A nanobody against a DUF4143 domain

The surface this nanobody covers, on a DUF4143 domain-containing protein from Pseudomonadota, is a largely hydrophobic stretch of strands and loops, with a helical residue on either side and a few polar side chains at the rim.

Target: MEVDFVLESTDRQLIGIEVKAAATVTHDDFRGLKKLQTLTGKRFVSGIVLHDGDQALPFGEGLWAVPFAML

Starting nanobody: QVQLQESGGGSVQAGGSLRLSCVASGSISNILSMDWYRQAPGKQRELVAGIASRGTTNYGDFVKGRFTISRDNAKNTVYLQMDSLKPEDTAVYYCAAMVLAGGILLPQYWGHGTQVTVSS

All structures and outcomes here are computed, with a prediction model judging each interface and no assay involved. Numbering runs sequentially along each chain, without an antibody scheme.

At the start, CDR2 lies along the target's Q55 to F59 and reaches its H27, while CDR1 touches its A56, P58 and M70. CDR3 covers the target's I15, I48 and W64, and the framework meets its P58 to E61. Each step alters the template, the best design so far. Changed residues are always the binder's, and the residues they contact are the target's.

We begin in CDR2 with A52->G and Y59->L. A52 rests against Q55 and L57, and Y59 hydrogen-bonds to H27 through its backbone. The pair is predicted to bind worse. L59 keeps that bond and the binder's S53 gains a backbone bond to Q55, but G52 only grazes the target, so the missing methyl may be the cost.

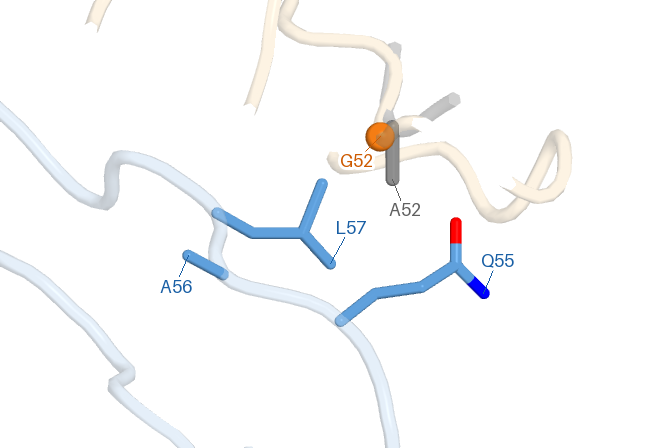
A52->G beside the target's Q55, A56 and L57, with the old side chain gray, the new one orange and target residues blue. The close-ups each come from a single predicted structure, whose polar contacts are dashed; only those that persist from model to model count as bonds in the text.

The next step combines T56->S with Y59->L. T56 hydrogen-bonds to Q55 and leans on L57, while Y59 has its backbone bond to H27. Both changes are predicted to be tolerated, and the template stays. S56 gives up L57 but keeps the bond to Q55 and adds another through the backbone. L59 again holds H27, suggesting that the tyrosine ring is dispensable and pointing toward G52 in the previous step.

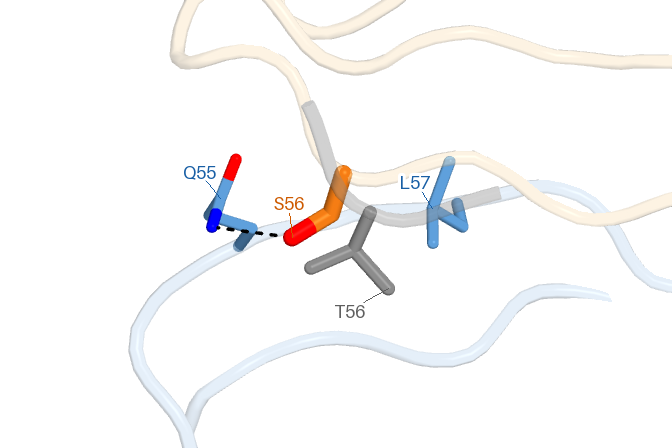
T56->S with the target's Q55 and L57.

S33->M and I104->P alter a CDR1 serine that skims A56, L57 and P58 and a CDR3 isoleucine that sits on I48. This variant is far less likely to bind, by the model, which cannot place it reliably. Methionine may crowd the strand, or proline may bend CDR3 unfavorably.

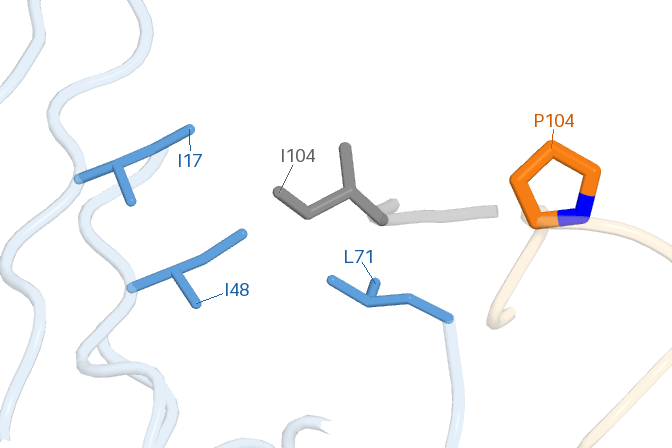
I104->P laid onto the template's pose, near the target's I17, I48 and L71.

Now take G50->Y with R54->E. G50 lies just off L57 and P58. R54 forms a salt bridge with the target's D54 and meets Q55 through packing and a backbone bond. The changes are predicted to impair binding severely, leaving no dependable pose. A ring may not fit at 50, and glutamate would face a like charge, but the effects cannot be separated.

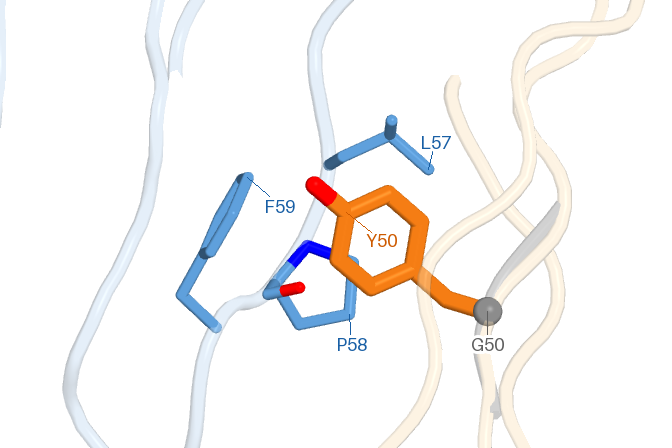
G50->Y laid onto the template's pose, by the target's L57, P58 and F59.

In CDR3, I104->K and L105->V replace side chains that rest on I48 and I15, respectively. Predicted binding is essentially unchanged, so the template stands. Neither new residue holds a steady contact, and the binder's Y37 loses E61. The original CDR3 contacts here apparently contribute little.

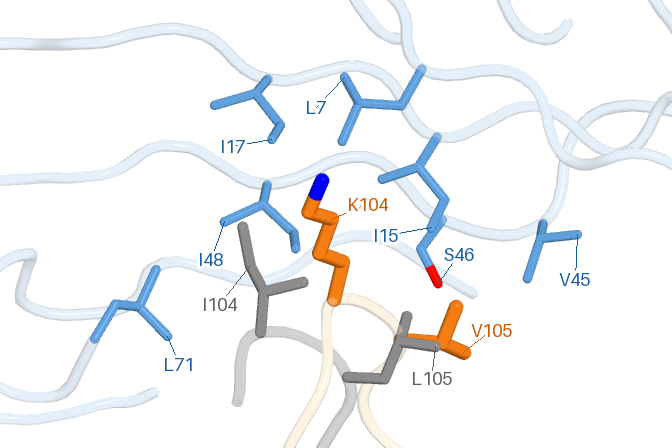
I104->K and L105->V near the target's I15, I17, I48 and L71.

L32->E and S33->P both fall in CDR1, where L32 nestles against A56 and M70 and S33 brushes A56 through P58. Together they are predicted to be very damaging, and the model settles on no clear arrangement. A charge on that nonpolar patch and a proline constraining the backbone are both plausible causes.

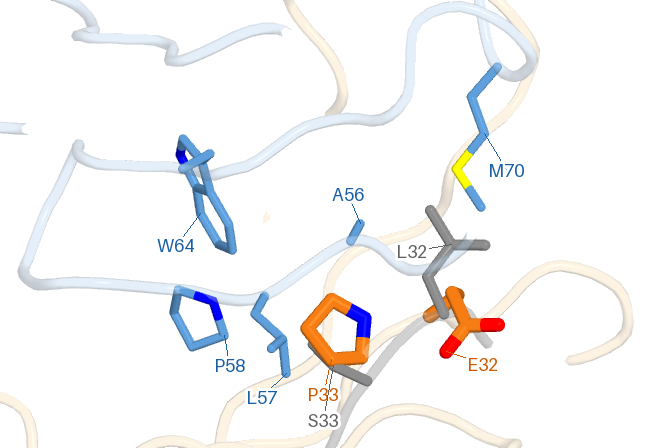
S33->P and L32->E with the target's A56, L57, P58, W64 and M70.

The following step joins S33->D, at the serine beside A56 through P58, with L106->V, at a leucine lying on W64. The variant is predicted to bind much worse and has no trustworthy pose. Aspartate may be poorly solvated against this strand, though valine's branching could also disturb CDR3.

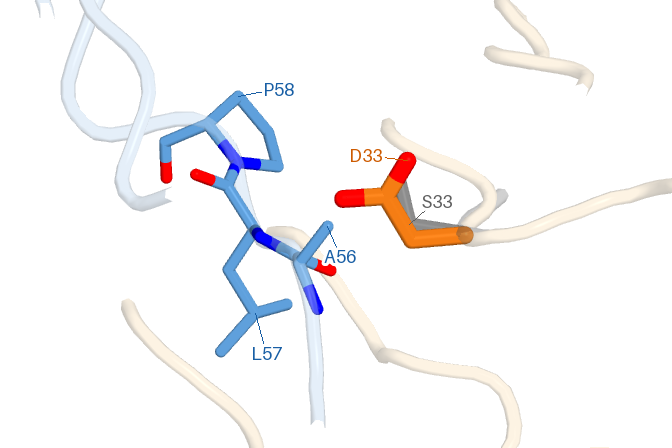
S33->D laid onto the template's pose, next to the target's A56, L57 and P58.

R54->T replaces the arginine that engages D54 and Q55, and L105->F replaces the leucine on I15. By the model, binding becomes far less likely, with no convincing placement. Threonine cannot make the salt bridge and phenylalanine may be too bulky, but neither is isolated here.

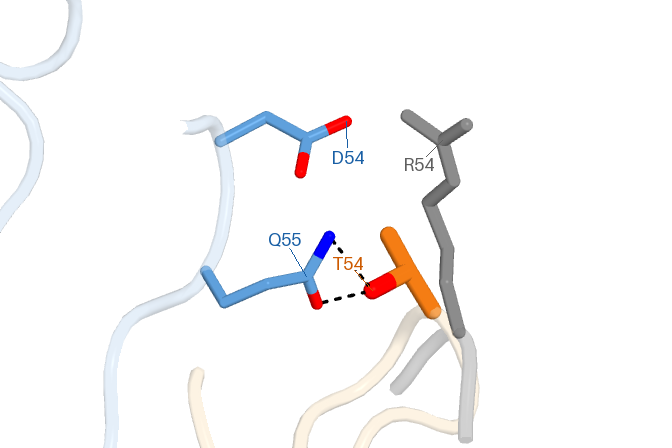
R54->T beside the target's D54 and Q55.

T56->L and N58->G take away polar side chains in CDR2. T56 contacts Q55 and L57, while N58 hydrogen-bonds to H27 and the backbone of P58 and lies against F59. The pair is predicted to be tolerated, without displacing the template. L56 packs against Q55 and L57 and makes a backbone bond to Q55, whereas G58 merely grazes L57. The leucine's packing may offset the lost hydrogen bonds.

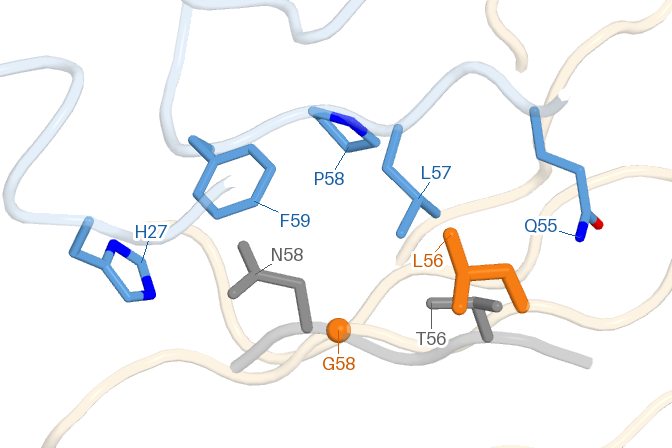
T56->L and N58->G among the target's H27, Q55, L57, P58 and F59.

N58->W and L106->T change the asparagine that meets H27, P58 and F59 and the leucine on W64. They are predicted to diminish binding sharply, and the pose becomes uncertain. An indole may overfill the asparagine's space, and threonine, like valine before it, brings branching close to the backbone at 106.

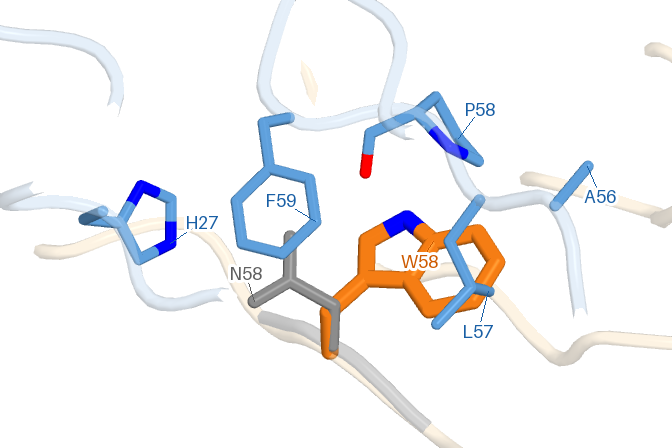
N58->W laid onto the template's pose, with the target's H27 and A56 to F59.

I28->T alters a CDR1 residue with no lasting target contact, and R54->T again replaces the partner of D54 and Q55. This design is predicted to bind worse. T28 stays clear of the target, while T54 loses the salt bridge and hardly reaches Q55. The binder's G55 and T56 also lose hydrogen bonds to Q55, although T56 now packs against it. Threonine at 54 probably unsettles the turn's hold on that glutamine.

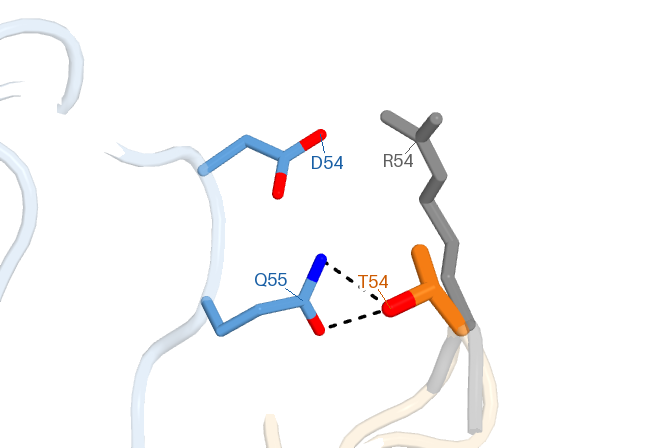
R54->T with the target's D54 and Q55.

Next, N58->G is paired with M98->A. N58 meets H27, P58 and F59, and M98 in CDR3 spans A56, L57 and W64. The combination is predicted to be severely damaging, with no reliable pose. Since G58 was accepted alongside L56, the trouble may lie in trimming both side chains with nothing to compensate.

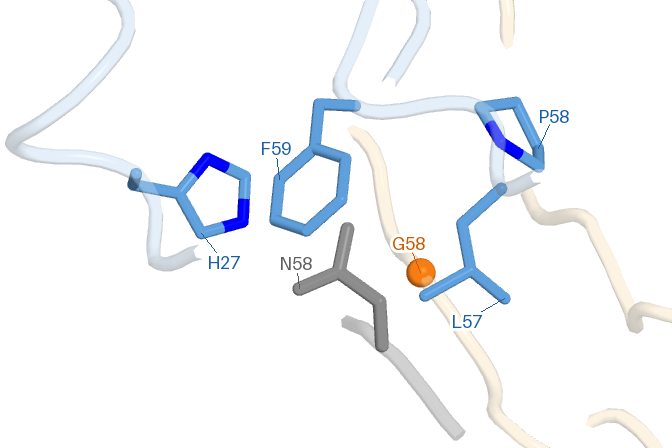
N58->G near the target's H27, L57, P58 and F59.

T56->Y and N58->D replace the threonine on Q55 and L57 and the asparagine on H27, P58 and F59. The variant is predicted to bind far worse, and its position is unresolved. Aspartate cannot donate a hydrogen bond to a backbone carbonyl as asparagine can, and tyrosine may be too large at 56.

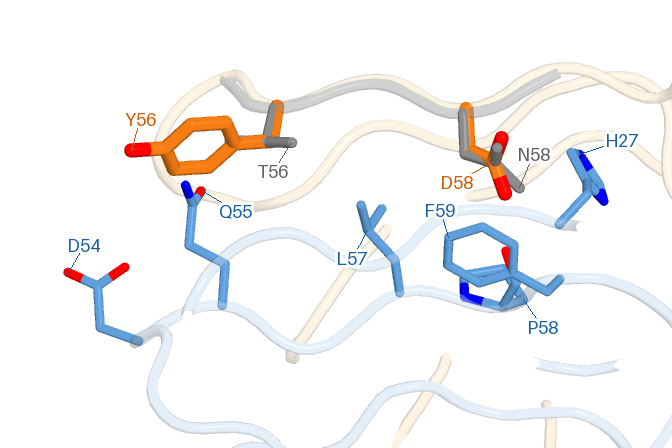
N58->D and T56->Y laid onto the template's pose, along the target's H27, D54, Q55 and L57 to F59.

S33->M is then combined with A52->P. The serine skims A56 through P58, and the alanine touches Q55 and L57. The changes are predicted to impair binding greatly, and no firm pose emerges. Every replacement of S33 has now gone this way, hinting at a tight space, though each had company, and here proline could distort CDR2.

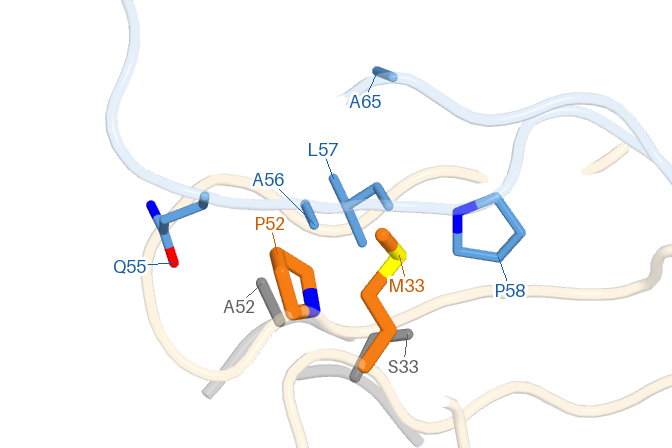
A52->P and S33->M laid onto the template's pose, by the target's Q55 to P58 and A65.

G50->S and G103->Q add side chains to glycines that lightly touch the target, G50 at L57 and P58 and G103 at L71. The result is less likely to bind, by the model. S50 now presses on P58, and Q103 finds no steady partner. These contacts do not explain the loss, though either site may need glycine's small size or flexibility.

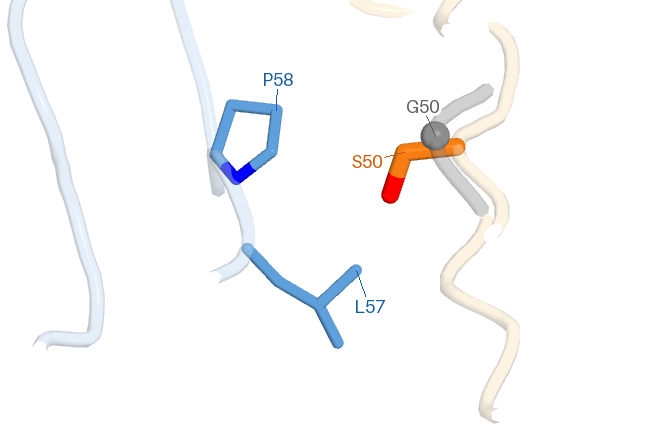
G50->S beside the target's L57 and P58.

L105->P and L106->G replace the CDR3 leucines on I15 and W64. The pair is predicted to improve binding and becomes the template. P105 settles against I48, W64 and V66, G106 makes no lasting contact, and the binder's L100 picks up M70. Glycine may let the loop turn so that the proline ring fits this hydrophobic patch, but the credit belongs to the pair.

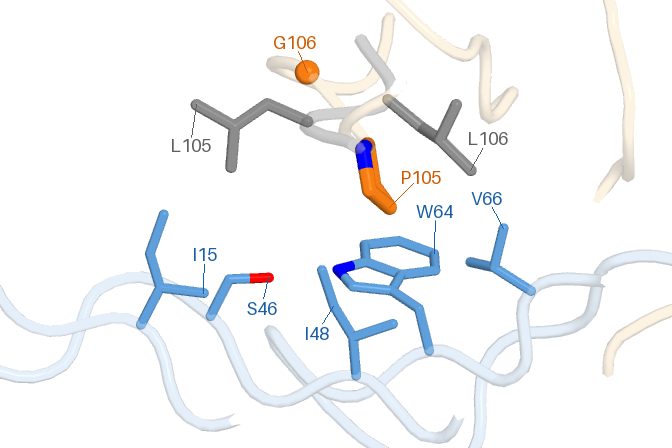
L105->P and L106->G against the target's I15, S46, I48, W64 and V66.

On this template come R54->G and M98->A. R54 engages D54 and Q55, and M98 covers A56, L57 and W64. The changes are predicted to boost binding, and both are kept. G54 gives up the salt bridge but retains the backbone bond to Q55, and A98 still touches W64. The binder's I104 gains I15, while its L100 loses M70 and its Q108 loses W64. The contacts alone do not explain the gain. Glycine may suit the turn better than threonine did, and alanine, earlier part of a damaging pair, may fit the reshaped CDR3.

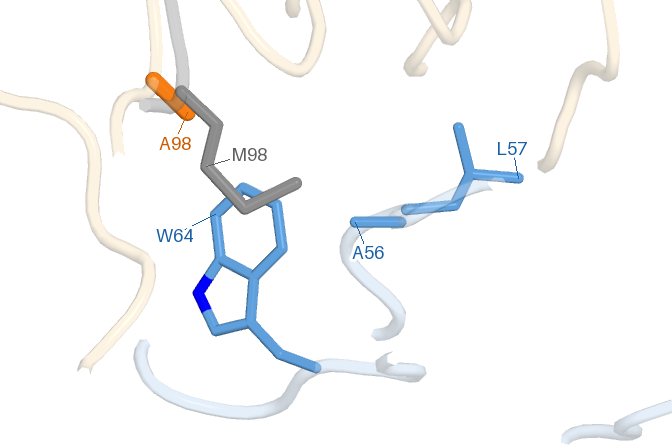
M98->A with the target's A56, L57 and W64.

That design is the best overall, carrying R54->G, M98->A, L105->P and L106->G. It is predicted to bind far better than the start, although the modelled interface is only moderately confident.

Final nanobody: QVQLQESGGGSVQAGGSLRLSCVASGSISNILSMDWYRQAPGKQRELVAGIASGGTTNYGDFVKGRFTISRDNAKNTVYLQMDSLKPEDTAVYYCAAAVLAGGIPGPQYWGHGTQVTVSS

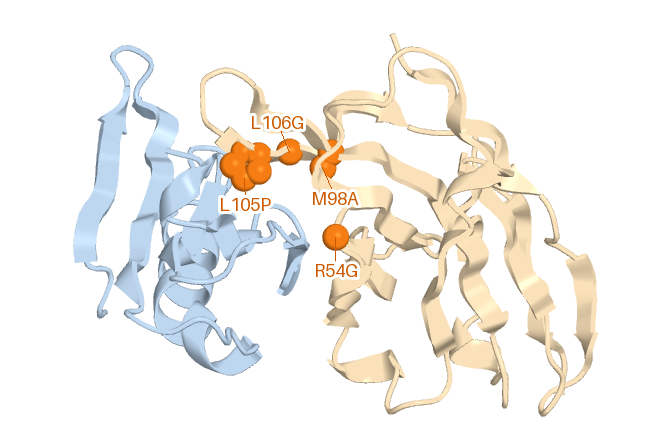
The final complex, with the target pale blue, the binder pale orange and side chains that differ from the start as orange spheres.

The predictions favor a binder that fits closely along the target's Q55 to G60. Its Q55 takes hydrogen bonds from binder positions 54 to 56, mostly through the backbone, so the shape of that turn seems to matter more than a salt bridge to the target's D54. Glycine serves at binder position 54, and threonine, serine or leucine at 56. The binder's small S33, G50 and A52 are best left alone. Its N58 bonds to the backbone of the target's P58 and lies on F59, and was expendable only alongside leucine at 56.

Around this core, the binder keeps L32 on the target's A56 and M70, D35 and L47 on P58, R45 paired with E61, and the backbone of Y59 bonded to H27. On the target's W64 and V66, the model prefers compact nonpolar residues, with binder A98 and P105 making contact and G106 following the proline. What to avoid, bearing in mind that every change came in a pair, is aromatic bulk at binder positions 50, 56 and 58, acidic residues at 32, 33, 54 and 58, proline at 33, 52 and 104, and threonine at 54 or either threonine or valine at 106.